Scientist: The target is an ARS-binding protein 1 N-terminal domain-containing protein from Phytophthora.

Target sequence: MGRWLTIENKRELIDKSAAEPGMTHSELARWSKRAFRLRKAPARNTVSDILKNASTIKKPEYGEGKRRKPLKERRLP

Starting nanobody, numbered sequentially: QVQLQESGGGLVQAGGSLRLSCTVSGRLDGYDTLGWFRQAAGKGREFVAAMTVGYGSAYHTDSVKGRFTISKDSAKNTMYLQMNSLKPEDTAVYYCAHAGYPPGNVDDSDYVNWGQGTQVTVSS

Modelled complex:
């Protein structure tokens, strides 16, 4: 049950931070534990890294390269 | 690249009002954050207010809450700080600043682009 932040969790975290600019990264970490039903709150630095990478994470194609791609698209038709 | 230019500073009596402007050039997306900081003579730079570009959500430090209001005019690519009920302790150089993501942390280390500053002096 060591649940880790999914891509969707990261996107929700980014949206939460943008909607509530007064929340610190530590507060966002505690919110994330409850919101995503994690066993432990993510580290403050994990939240900071996600936010620093917001424009990349929010792109629709984010994570496709880290998941299996069709061989036809990458190697052979 | 993002460039920032403040204007609207000046001398005002205590209890008075000023509106600062920050004209932004360059491209911003919805997760960019614009903020106001101030630095009094001999002191460190302190956070005043910030807003996210896409959400328009704002946060003000406690000492200015109820007196200062950050806002933007997207058509003019300009951010504002409306300062009411000014006090002598509001005397400072005011800077607009830009971060490429929501900082969540109000210190200046996450802001990467800065204006040159505009002086606000509040006489008692």
């Amino acid at each position: 049950m060591g649940r880790w932040l999914t891509i969707e969790n990261k996107r929700e975290l980014i949206d939460k931070s943008a909607a509530e600019p007064g929340m610190t990264h530590s507060e966002l970490a505690r919110w994330s534990k409850r919101a995503f039903r994690l066993r432990k709150a993510p580290a403050r630095n994990t939240v900071s890294d996600i936010l620093k990478n917001a424009s990349t994470i929010k792109k629709p194609e984010y994570g496709e390269g880290k998941r299996r791609k069709p061989l036809k698209e990458r190697r052979l038709p | 690249q993002v460039q920032l230019q403040e204007s609207g500073g000046g001398l005002v009596q205590a209890g008075g009002s000023l509106r600062l402007s920050c004209t932004v050039s360059g491209r911003l997306d919805g997760y960019d954050t614009l903020g106001w900081f101030r630095q009094a003579a001999g002191k460190g730079r302190e956070f005043v207010a910030a807003m996210t570009v896409g959400y328009g959500s704002a946060y003000h430090t406690d000492s200015v809450k109820g007196r200062f209001t950050i806002s933007k005019d997207s058509a003019k690519n300009t951010m504002y700080l409306q300062m009411n009920s000014l006090k002598p302790e509001d005397t400072a150089v005011y800077y607009c600043a830009h971060a490429g993501y929501p900082p969540g942390n109000v210190d200046d280390s996450d802001y990467v682009n800065w204006g040159q500053g505009t002086q606000v002096t509040v006489s008692s």

Colleague: All the structures and binding outcomes here are predictions from computed models, not measurements.

Scientist: What does Asp110Glu do in the binder's CDR3?

Colleague: It scores about level with the starting design, which stays the current lead. Either acid only grazes the target's Lys52, so the extra reach adds no firm contact.

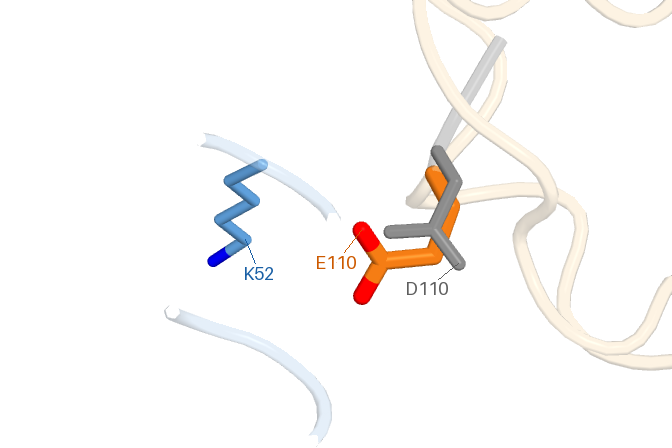
Asp110Glu near Lys52, with the old side chain gray, the new one orange and target residues blue. Here and below, any dashes link polar atoms that lie close in one sampled model; the discussion ignores those that don't recur across predictions.

Scientist: How about Ala58Asp in CDR2 with Tyr101His in CDR3?

Colleague: The pair is computed to be unfavorable. Ala58 only brushes the target's Pro21, while Tyr101 rests against its Leu51 and Lys52. The variant has no reliable modeled pose. A smaller, more polar ring may cover that patch poorly, but the new charge could also matter.

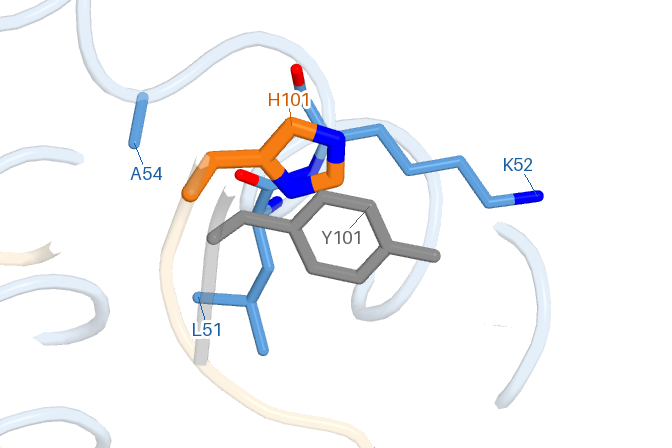
Tyr101His overlaid on the earlier pose, with target Leu51, Lys52 and Ala54.

Scientist: And Tyr55His and Ser57Trp in CDR2, plus Pro103Ile in CDR3?

Colleague: That design scores far below the current lead. Tyr55 ordinarily hydrogen-bonds to the target's Asp15, Ser57 to its Ala19 backbone, and the backbone of Pro103 to its His25. The variant's placement is uncertain. Tryptophan may crowd a serine-sized space, though the swaps can't be separated.

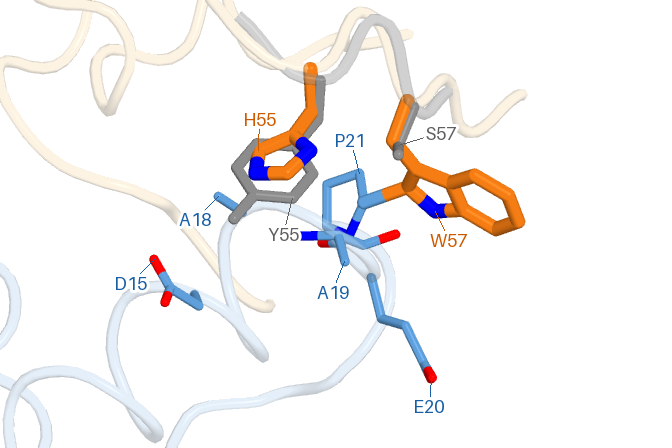
Ser57Trp and Tyr55His beside target Asp15, Ala18, Ala19, Glu20 and Pro21.

Scientist: What about Thr52Glu alone, in CDR2?

Colleague: It is predicted to bind much more weakly. Thr52 sits against the target's Ala18 and donates a hydrogen bond to its backbone. With glutamate, no convincing complex emerges, probably because a long, charged side chain suits this close, largely nonpolar spot poorly.

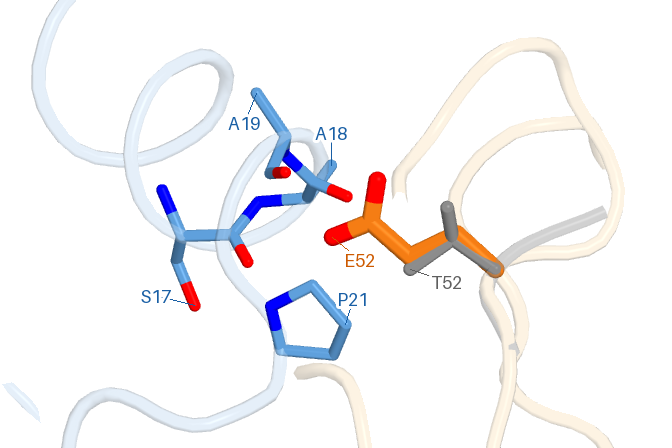
Thr52Glu overlaid on the earlier pose, with target Ser17, Ala18, Ala19 and Pro21.

Scientist: Suppose it's Thr52Leu, with Pro102Gly in CDR3?

Colleague: That is expected to hurt badly. Thr52 and Pro102 both lie against the target's Ala18, with the proline also touching its Ser17. The new contacts can't be trusted. Leucine may be too bulky, and glycine gives up proline's packing surface and rigidity.

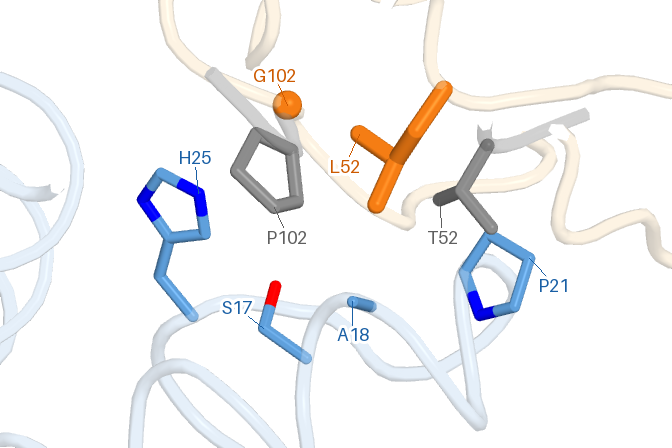
Pro102Gly and Thr52Leu near target Ser17, Ala18, Pro21 and His25.

Scientist: And Thr52Asp with Tyr55Phe?

Colleague: Together they are computed to be strongly unfavorable, and the model finds no dependable fit. Aspartate would put a charge beside the target's Ala18, while phenylalanine lacks the hydroxyl that bonds to its Asp15. Either could be responsible.

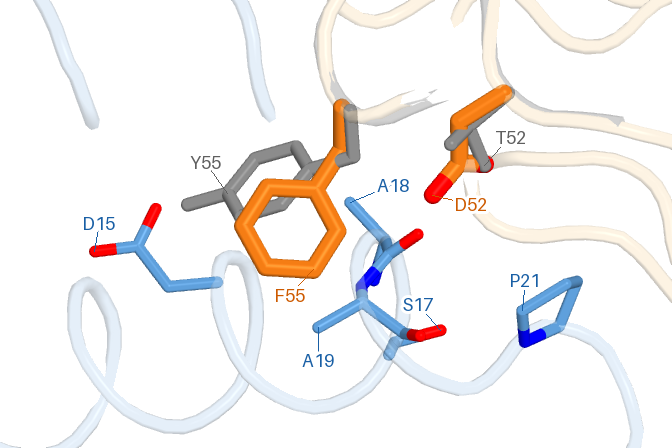
Tyr55Phe and Thr52Asp overlaid on the earlier pose, with target Asp15, Ser17, Ala18, Ala19 and Pro21.

Scientist: How does Tyr59Val in CDR2 fare with Tyr101Asn?

Colleague: It scores far below the current lead. Tyr59 covers the target's loop at Pro21 and Gly22, and Tyr101 covers its Leu51 and Lys52. The binder no longer settles clearly into place, plausibly because smaller side chains can't replace those broad aromatic surfaces.

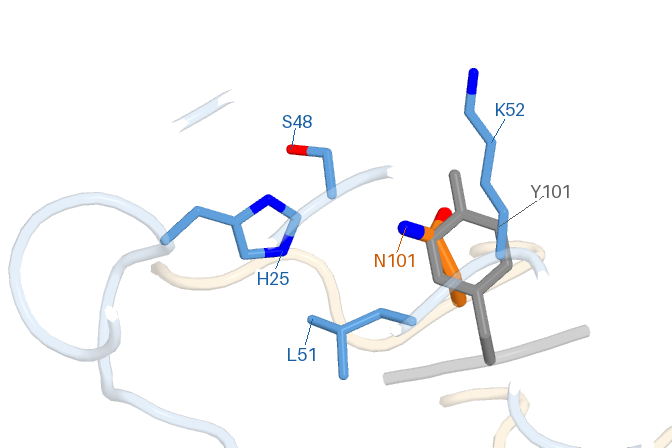
Tyr101Asn with target His25, Ser48, Leu51 and Lys52.

Scientist: What happens with Asp29Ser in CDR1?

Colleague: Predicted binding is essentially unchanged, so the swap isn't kept. Aspartate just skims the target's Ser55, and serine makes no lasting contact, suggesting that little depends on this side chain.

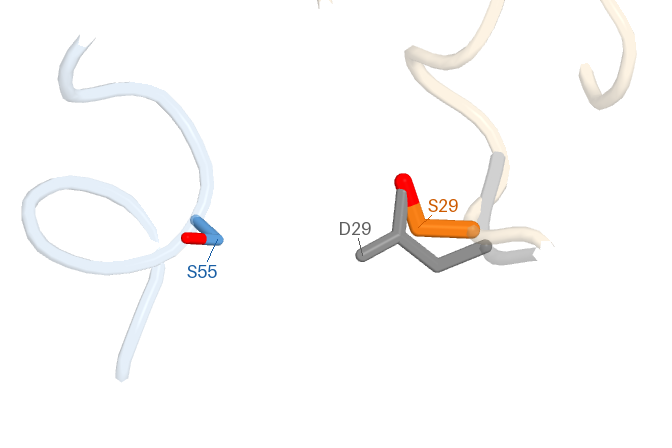
Asp29Ser near target Ser55.

Scientist: And Pro103Ala with Asn105Tyr, both in CDR3?

Colleague: The combination is expected to hurt, and its pose is unresolved. Pro103 bonds to the target's His25 through its backbone, whereas Asn105 has no steady partner. Alanine keeps that backbone but may loosen the loop, or tyrosine may not fit.

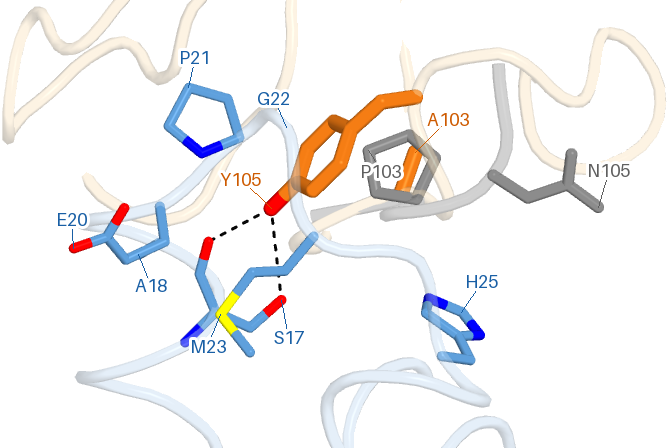
Asn105Tyr and Pro103Ala with target Ser17, Ala18, Glu20 through Met23, and His25.

Scientist: What about Pro102Arg with Gly104Ile?

Colleague: That design is predicted to bind far more weakly. Pro102 nestles against the target's Ser17 and Ala18, and Gly104 passes lightly along its Pro21 to His25 stretch. No credible arrangement replaces this, perhaps because the loop has no room for larger side chains.

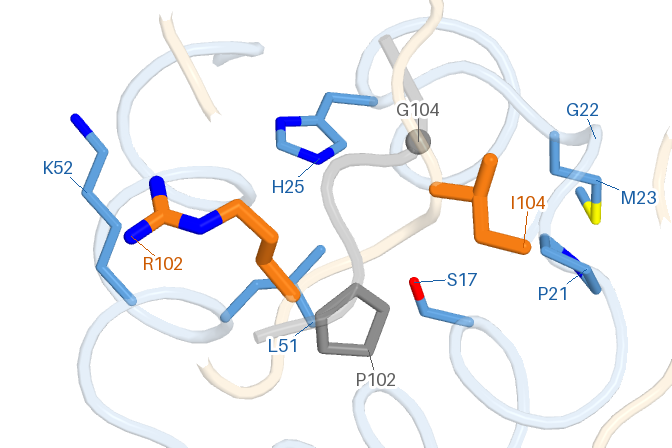
Pro102Arg and Gly104Ile overlaid on the earlier pose, with target Ser17, Pro21, Gly22, Met23, His25, Leu51 and Lys52.

Scientist: And Tyr55Phe, Tyr59Ser and Gly104Thr together?

Colleague: They score below the current lead. The swaps remove the hydroxyl that bonds to the target's Asp15, take the ring off its Pro21 and Gly22, and add bulk beside its loop. With the binder's position in doubt, none can be singled out.

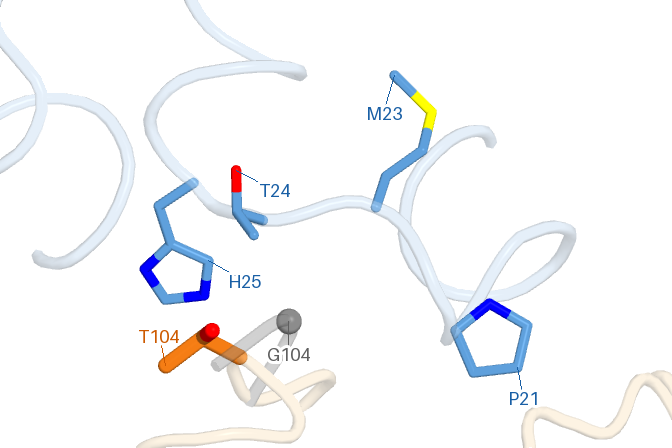
Gly104Thr beside target Pro21, Met23, Thr24 and His25.

Scientist: How about Asp29Ser, Thr52Val and Asn105Arg?

Colleague: This design is predicted to bind more tightly and becomes the current lead, carrying all three swaps forward. Val52 gives up threonine's hydrogen bond but lies against the target's Pro21 as well as Ala18. Where Asn105 had no stable contact, arginine runs along the target's Gly22 and Thr24 and forms a salt bridge with its Glu27. Ser29 only grazes the target's Ser55.

Nearby, the binder's Ser57 shifts its hydrogen bond from the target's Ala19 backbone to that of Ala18, and Tyr55 loses its packing against Asp15 while keeping the hydrogen bond. Asp29Ser alone makes little difference, so the gain probably comes from valine's compact nonpolar shape, arginine's reach and charge, or both.

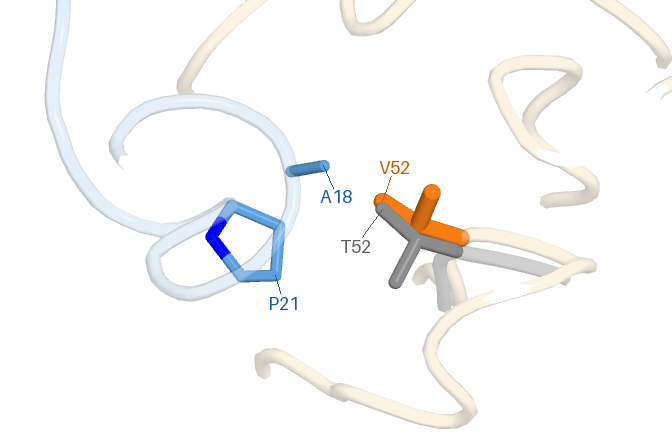
Thr52Val beside target Ala18 and Pro21.

Scientist: From there, what do Tyr31Leu in CDR1, Pro102Gln and Pro103His do?

Colleague: They are computed to be highly unfavorable. In the current lead, Tyr31 spans the target's Ile14, Ala18, Ala54 and Lys58, and both prolines bond to its His25 through their backbones. The variant can't be placed with confidence. Leucine may cover too little, and losing the prolines may relax the loop that positions those bonds.

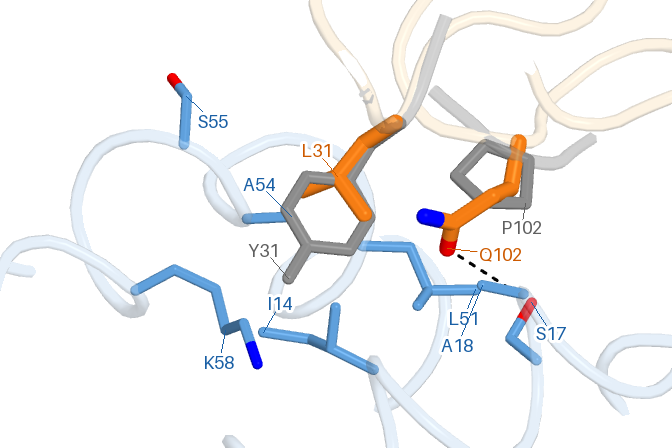
Pro102Gln and Tyr31Leu with target Ile14, Ser17, Ala18, Leu51, Ala54, Ser55 and Lys58.

Scientist: And Tyr55Arg by itself?

Colleague: It is expected to hurt. Arginine keeps tyrosine's contacts with the target's Ala18 and Ala19, but loses the hydrogen bond to its Asp15 and forms no salt bridge instead. The placement of tyrosine's hydroxyl seems to matter more than an opposite charge.

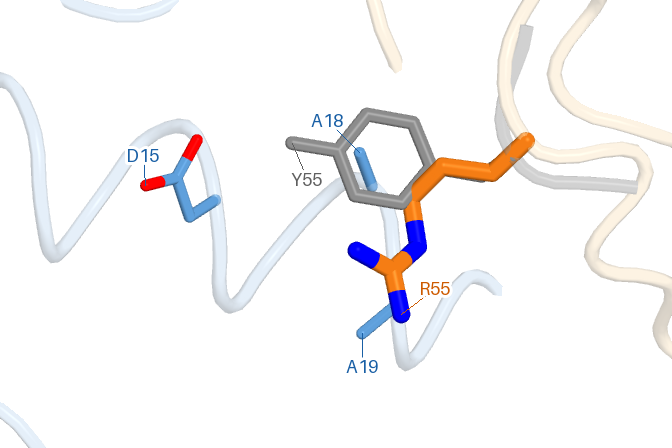
Tyr55Arg with target Asp15, Ala18 and Ala19.

Scientist: What about Gly30Ile with Asp32Ser, in CDR1?

Colleague: The pair scores above the current lead and takes its place. Neither position holds a steady target contact before or after. Between them, the binder's Tyr31 trades contact with the target's Ala18 for Ser55. The swaps may adjust how the loop presents that ring, but the contacts don't establish why they help.

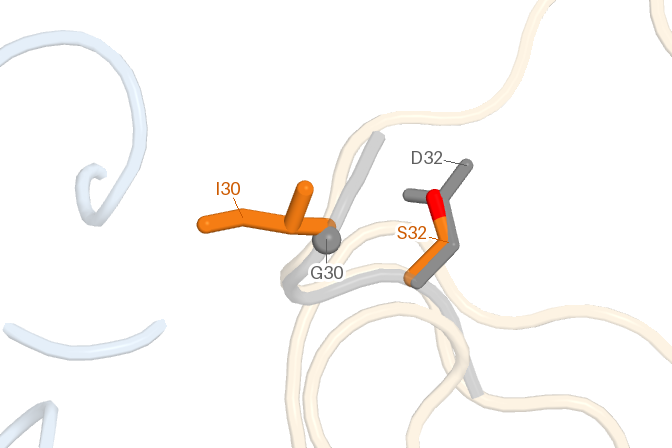
Gly30Ile and Asp32Ser, with no target residue close enough to draw.

Scientist: And Ser29Asp with Tyr101Lys?

Colleague: Binding is predicted to be much weaker. Asp29 gains a hydrogen bond to the target's Ser55, but Lys101 hardly reaches the Leu51 and Lys52 that tyrosine covered. The binder's Pro102 also moves onto Leu51, losing its contacts with the target's Ser17, Ala18 and His25. Position 29 made little difference earlier, so lysine is the likelier cause, lacking a ring and bringing a like charge near the target's Lys52.

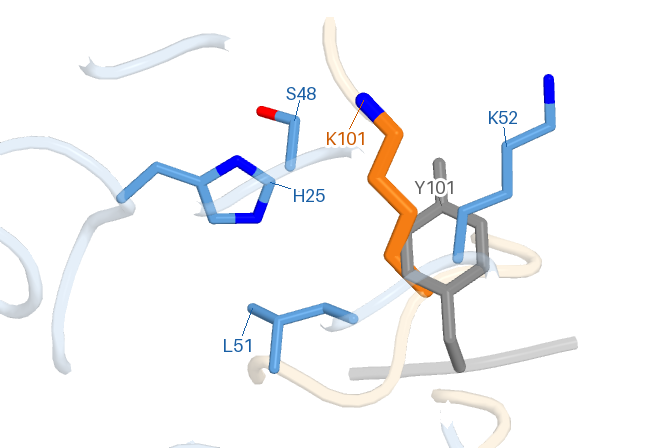
Tyr101Lys with target His25, Ser48, Leu51 and Lys52.

Scientist: How does Asp110Glu fare in this background?

Colleague: It is computed to be about neutral and isn't adopted. Neither acid keeps a persistent contact with the target here.

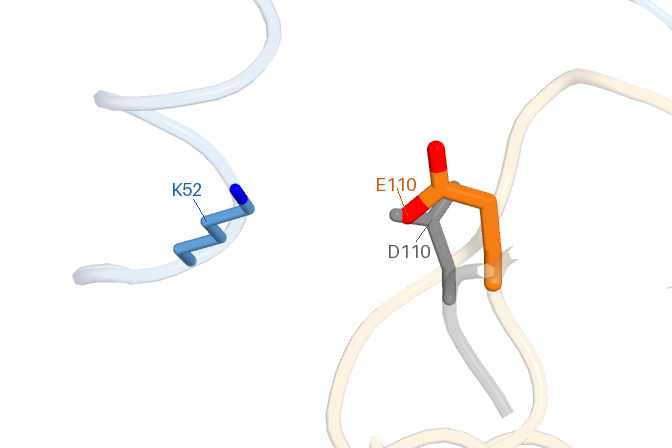
Asp110Glu with target Lys52.

Scientist: And Val106Gly in CDR3?

Colleague: It is computed to be favorable, giving a new current lead. Neither valine nor glycine engages the target steadily, but the neighbors gain hydrogen bonds: the binder's Gly104 backbone to the target's His25, and its Arg105 backbone to the target's Met23 backbone. Glycine's flexibility probably lets CDR3 settle closer along that stretch.

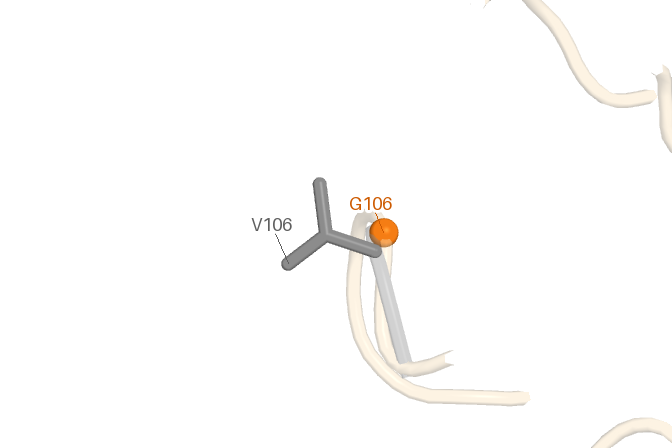
Val106Gly, with no target residue near enough to draw.

Scientist: Which design comes out best overall?

Colleague: That last one, carrying Asp29Ser, Gly30Ile, Asp32Ser, Thr52Val, Asn105Arg and Val106Gly. It is predicted to bind far more tightly than the starting nanobody, with a confidently modeled interface.

Its sequence is: QVQLQESGGGLVQAGGSLRLSCTVSGRLSIYSTLGWFRQAAGKGREFVAAMVVGYGSAYHTDSVKGRFTISKDSAKNTMYLQMNSLKPEDTAVYYCAHAGYPPGRGDDSDYVNWGQGTQVTVSS

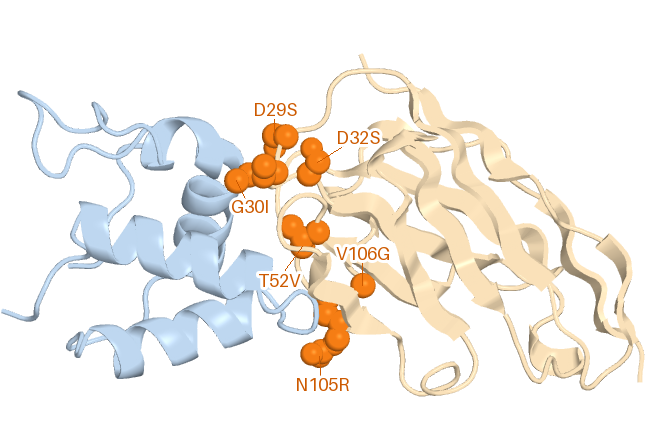
The whole final complex, with the target pale blue, the binder pale orange and side chains that differ from the start as orange spheres.

Scientist: So what does this target want from a binder?

Colleague: The predictions favor tyrosines on its shallow patches: Tyr31 over the target's Ile14, Ala54, Ser55 and Lys58, Tyr59 over its Pro21 and Gly22, and Tyr101 over its Leu51 and Lys52. Tyr55 adds a hydroxyl for the target's Asp15. Around the target's Ala18, they favor compact binder residues, namely Val52, hydrogen-bonding Ser57 and Pro102.

In CDR3, they favor keeping Pro102, Pro103 and Gly104, with backbone bonds to the target's His25, followed by a long, positive Arg105 reaching its Glu27 and a flexible Gly106. Ile30 and Ser32 are favored as a pair, apparently indirectly, while the swaps tried at 29 and 110 matter little.

The predictions disfavor glutamate at binder position 52 and arginine at 55. Shrinking the tyrosines, replacing the prolines and adding bulk at 52, 57 or 104 also look best avoided, though that evidence comes mostly from combined swaps.